# Mutations at the interface of a minibinder with a cytochrome P460 domain-containing protein

The target is a cytochrome P460 domain-containing protein from Pseudomonadota.

Target sequence: MKIFQAILPAALTLGLTHAALAEPNRVEFPDNLGELALYTTVARGDIFENVYTSQEALDAIQQNDEPPYGTQIVLEIFRDDALWRYFVMQNGEGWGDEYDETTRTGDWQFQWYWPDGTINTEENTERCRACHQSREGRSYMFTYNDARRFE

Starting binder sequence: GPSPEARRELRRILRGLHMYAIIVHIMEEEGYNKAASMAEDLLDDIRDYMRFARRHGARRIYRRLRRFYRDVRRAPRVDARLVRQARRVLESA

All structures and binding effects described here are computed predictions, not experimental measurements.

## The binder loop at the target strand

The first variant carries N33L, in the loop between binder helices 1 and 2. The original asparagine rests against target A43 and hydrogen-bonds to its backbone through both main chain and side chain. The variant is expected to be a much weaker binder, and no reliable bound arrangement emerges. Leucine is similar in size but lacks the amide, so the lost side-chain hydrogen bond is a likely cause.

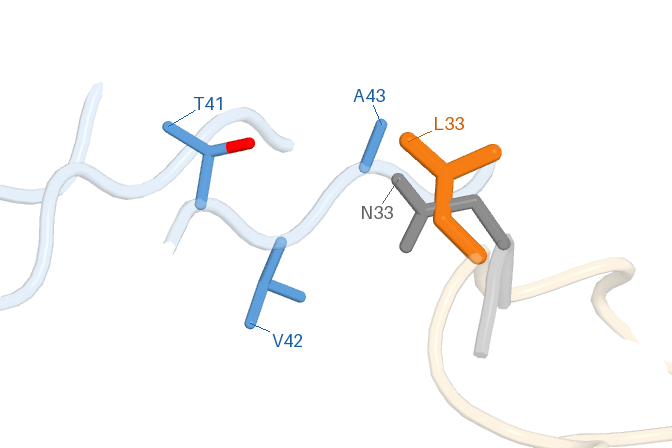
N33L, overlaid on the earlier design's pose near target T41, V42 and A43, with the old side chain gray, the new one orange and target residues blue. Here and below, any dashes link polar atoms that lie close in one sampled model; the text goes by what most predictions agree on, which may be fewer bonds.

N33W replaces the same asparagine beside target A43. It is predicted to destabilize the complex severely, again leaving the binder's placement uncertain. Tryptophan can donate a hydrogen bond, but its bulky ring probably cannot reproduce the amide's fit against the strand. The starting sequence remains the working design.

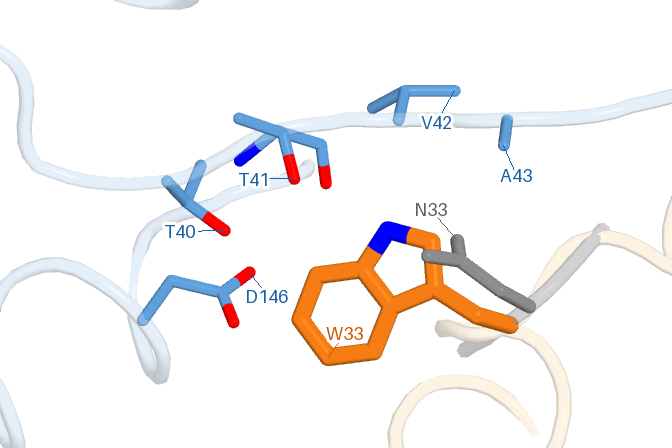
N33W, overlaid on the earlier design's pose, with target T40, T41, V42, A43 and D146.

## Charged side chains on the binder helices

D44E lengthens a helix 2 aspartate that only grazes target R138. The modelled interface improves, and the mutation enters the working design. Binder E44 forms salt bridges with target R138 and R148 and a hydrogen bond with target N145. Elsewhere, binder K34 settles against target T40, while binder M19 leaves target C131. The longer, more flexible side chain appears to suit this polar surface.

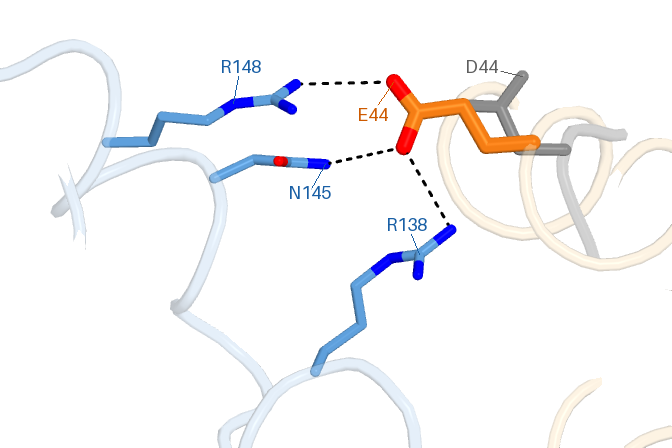
D44E with target R138, N145 and R148.

R12L replaces a helix 1 arginine that forms a salt bridge with target E136. The variant is expected to be a weaker binder than the working design and is dropped. The leucine finds no lasting partner, the binder shifts, and its K34 no longer packs against target T40. The charge pair may therefore help hold the binder in position.

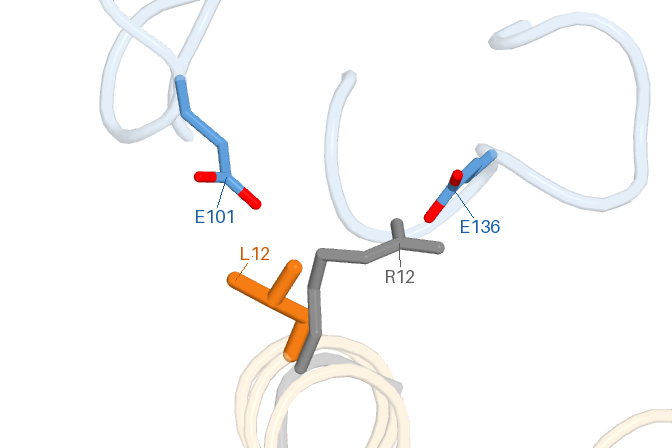
R12L with target E101 and E136.

E30D shortens a helix 1 glutamate that touches target M1 and forms a salt bridge with target R44. The modelled interface is about as good as before, and E30 stays. The aspartate lies against target R44 without the salt bridge, suggesting that this charge pair contributes little.

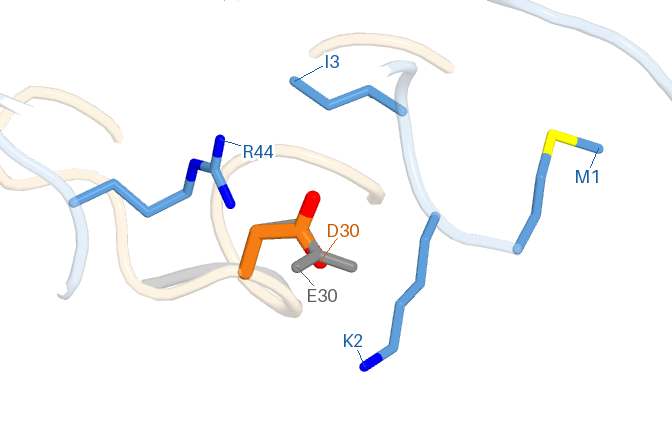
E30D with target M1, K2, I3 and R44.

## Helix 1 and the adjoining loop

Y20I replaces a helix 1 tyrosine whose ring lies against target R135 and F142. The mutation is predicted to destabilize the complex and is not kept. Isoleucine contacts target S134 and R135 but no longer reaches F142. Binder M38 gains contact with that target ring, while binder E44 loses its hydrogen bond to target N145. A short, branched side chain probably covers this patch less well than an aromatic ring.

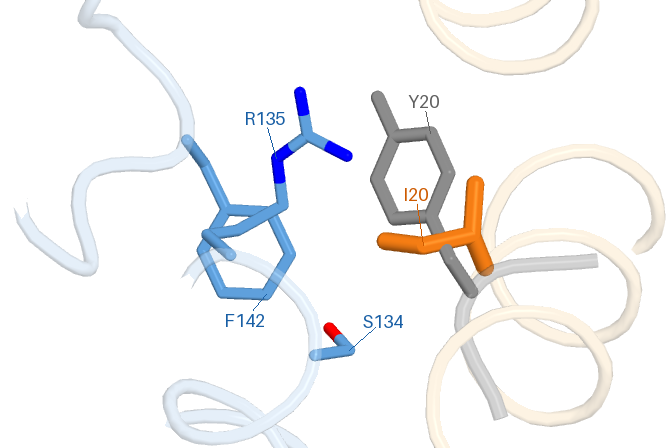
Y20I with target S134, R135 and F142.

N33L is next applied to the working design containing D44E, where the asparagine touches target V42 and A43 and retains its hydrogen bonds to the A43 backbone. The modelled interface deteriorates sharply, with no dependable binding geometry. The gain on helix 2 apparently cannot make up for losing the loop amide, and N33 stays.

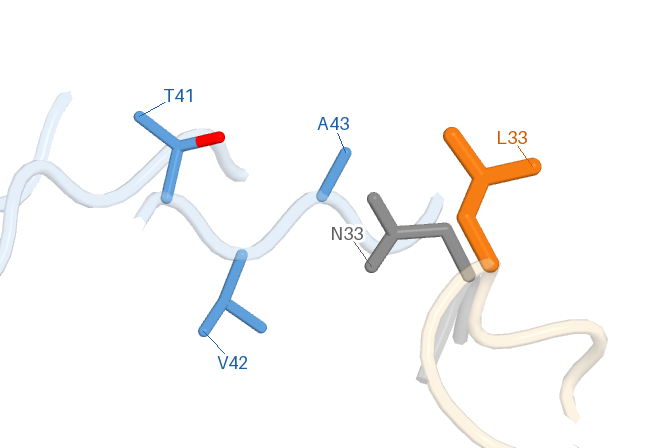
N33L with target T41, V42 and A43.

G16N adds a side chain to helix 1 where glycine makes only marginal contact with target S134. This variant is expected to be a stronger binder and becomes the working design. The asparagine packs against target S134 and hydrogen-bonds to target E136. It plausibly fills unused space with a group that matches the polar surroundings, and replacing glycine may also steady the helix.

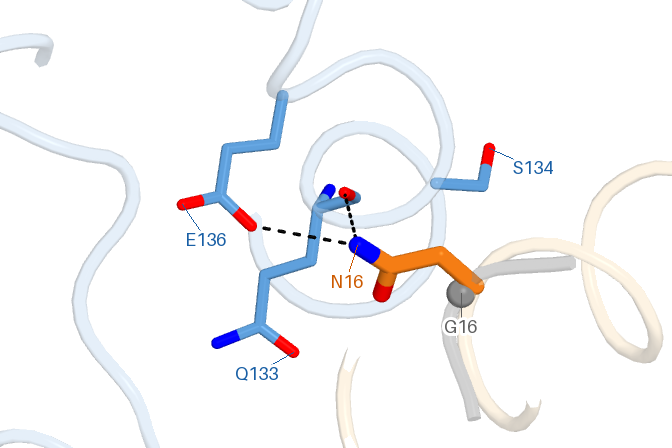
G16N with target Q133, S134 and E136.

G31Y replaces a loop glycine that sits at the edge of contact with target A43 and R44. The modelled interface deteriorates, so the glycine is retained. Tyrosine engages those residues no more closely, although binder E30 gains packing against target R44. The contacts do not explain the decline. One possibility is that the loop needs a backbone conformation that glycine adopts more easily.

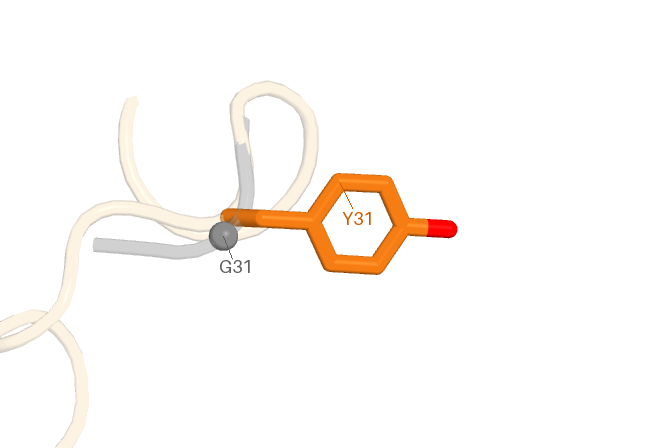
G31Y, with no target residue near enough to be drawn.

N16R exchanges the newly introduced asparagine, which contacts target S134 and E136, for a long, positively charged residue. The result is expected to be a weaker binder, and N16 stays. Arginine nevertheless forms a salt bridge with target E136, lies against target Q133 and S134, and hydrogen-bonds to the Q133 backbone. The cost of immobilizing it and stripping away its water, or repulsion from binder R12 a helical turn away, may outweigh these contacts.

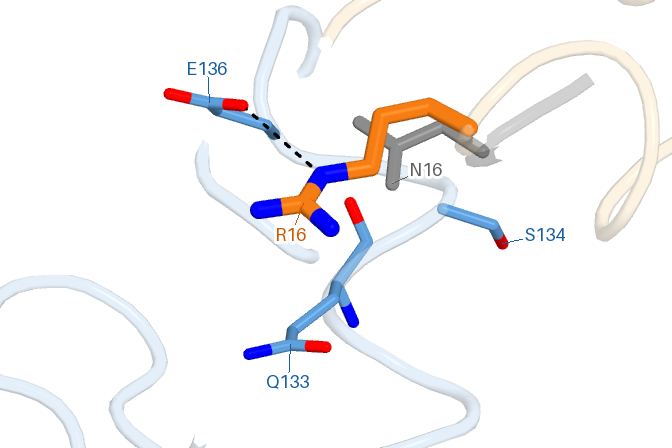
N16R with target Q133, S134 and E136.

## The helix faces near target R138 and F142

E44K reverses the charge of the binder glutamate that pairs with target R138 and R148 and hydrogen-bonds to target N145. The predicted stability of the complex is essentially unchanged, and the working design keeps E44. Lysine only brushes target R138, but binder K34 gains packing against target D146, as does binder M38 against target F142. These gains may offset the losses, or the glutamate's salt bridges may matter less than they seem to.

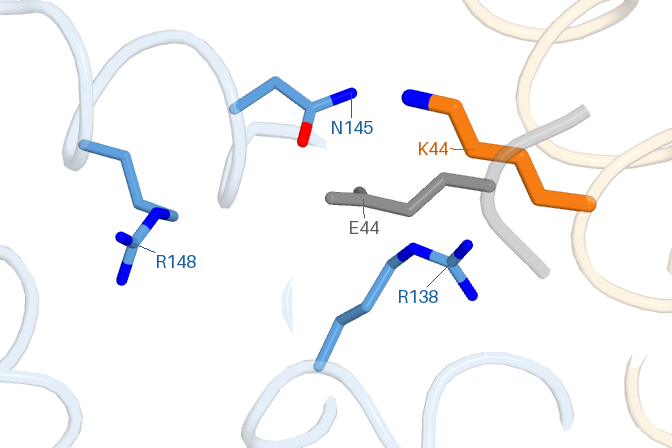
E44K with target R138, N145 and R148.

One turn further along helix 2, D48F replaces an aspartate that forms a salt bridge with target R138. The mutation is predicted to destabilize the complex and is discarded. Phenylalanine makes no persistent contact with the target. Binder D41 now pairs with target R138, while binder E44 loses its hydrogen bond to target N145. The likely cost is the exchange of a useful charge for a hydrophobic ring with no partner.

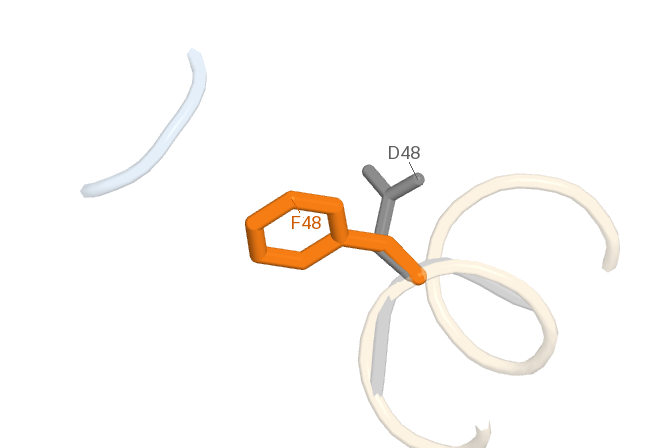
D48F, with the old binder overlaid on the new pose and no target residue near enough to be drawn.

On helix 1, I23S replaces an isoleucine that sits against target C131 and F142. The variant is expected to bind about as strongly as the working design, which retains I23. Serine keeps only faint contact with target F142, so the hydrophobic packing at this position appears to be dispensable.

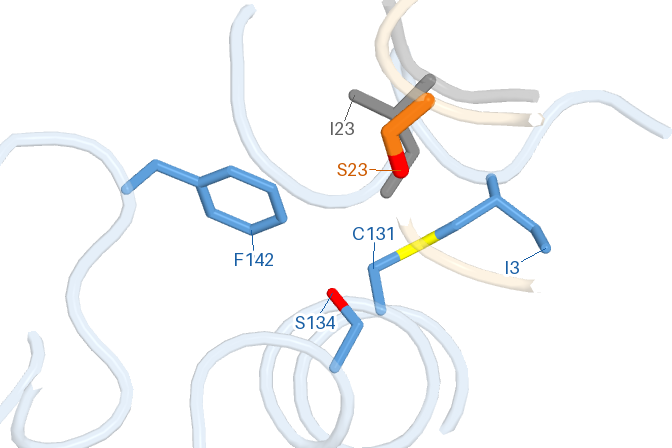
I23S with target I3, C131, S134 and F142.

E44D restores the starting aspartate in place of the glutamate that reaches target R138, R148 and N145. The modelled interface deteriorates, and the reversion is not adopted. Aspartate scarcely reaches target R138 and N145. Since the charge is unchanged, and the long but oppositely charged lysine is tolerated, length seems to matter more here than charge.

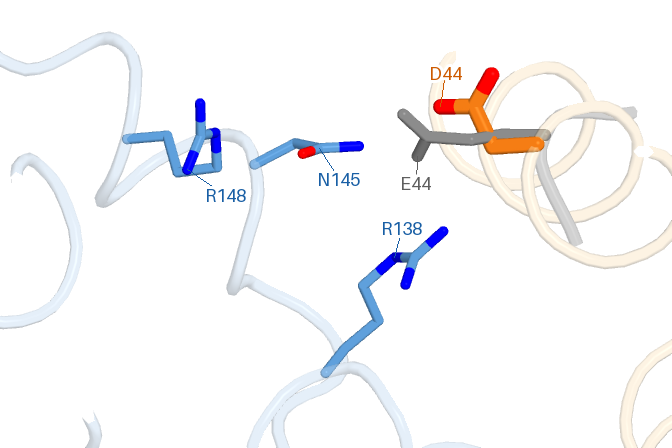
E44D with target R138, N145 and R148.

E44W substitutes a large aromatic residue for the same glutamate, the partner of target R138, R148 and N145. A weaker binder is expected, so E44 again stays. Tryptophan makes only glancing contact with target R138, and binder K34 gains packing against target D146. Lysine gives up the same polar bonds without penalty, so their loss is an incomplete explanation. A rigid, largely hydrophobic ring probably suits this site less well than a flexible, polar chain.

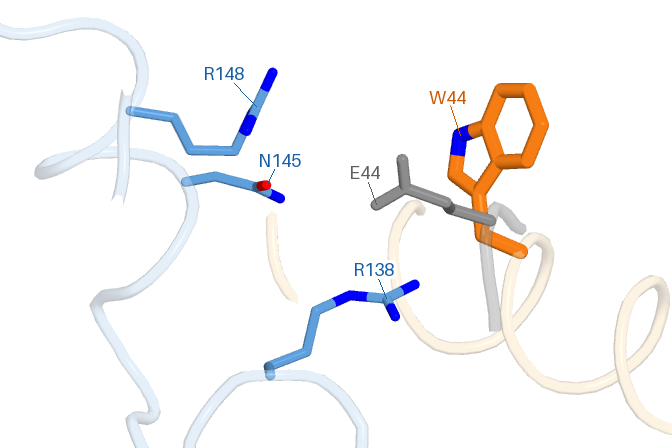
E44W with target R138, N145 and R148.

Y20F removes the hydroxyl from the helix 1 tyrosine that rests on target R135 and F142. The mutation is predicted to stabilize the complex and joins the working design. Phenylalanine keeps the same partners, so the contacts alone do not account for the gain. Together with Y20I, the result suggests that the ring does the useful work, while the hydroxyl may be costly to remove from water without a hydrogen-bonding partner.

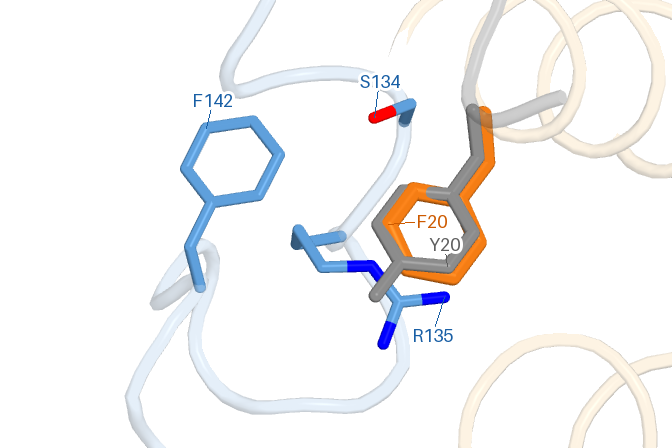
Y20F with target S134, R135 and F142.

## The whole interface

The best design combines G16N+Y20F+D44E. It is expected to be a much stronger binder than the starting design, and its interface is predicted with confidence.

Final binder sequence: GPSPEARRELRRILRNLHMFAIIVHIMEEEGYNKAASMAEDLLEDIRDYMRFARRHGARRIYRRLRRFYRDVRRAPRVDARLVRQARRVLESA

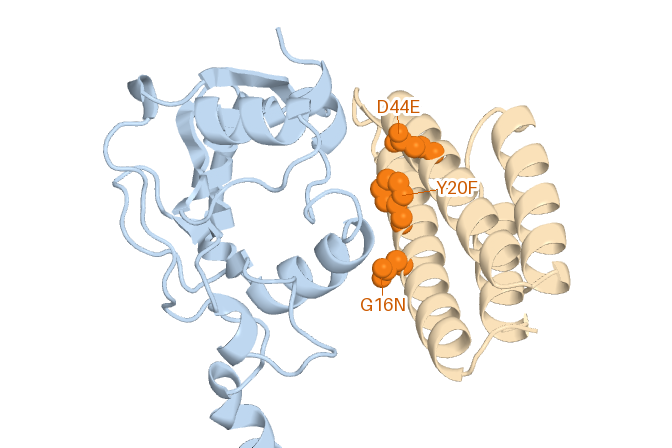
The whole final complex, with the target pale blue, the binder pale orange and the side chains that differ from the start shown as orange spheres.

The predictions most strongly favor keeping asparagine at binder position 33, where it hydrogen-bonds to the backbone of target A43. Neighboring binder residues Y32 and K34 also engage this strand, although neither is tested by mutation. On helix 1, they favor arginine at 12 opposite target E136, a compact amide at 16 beside target S134 and E136, and phenylalanine at 20 against target R135 and F142. Binder positions 23 and 30 tolerate the smaller residues tried.

On helix 2, the predictions favor aspartate at 48 facing target R138, and a long, flexible, polar residue at 44, where glutamate and lysine fare alike. Binder D41 and D45, both untested, add polar contacts on this face.

The changes to avoid, according to the models, are leucine or tryptophan at binder position 33, hydrophobic replacements for the charged residues at 12, 44 and 48, and tyrosine in place of the loop glycine at 31. Arginine at 16, isoleucine at 20 and the short aspartate at 44 are also predicted to weaken binding relative to the favored residues.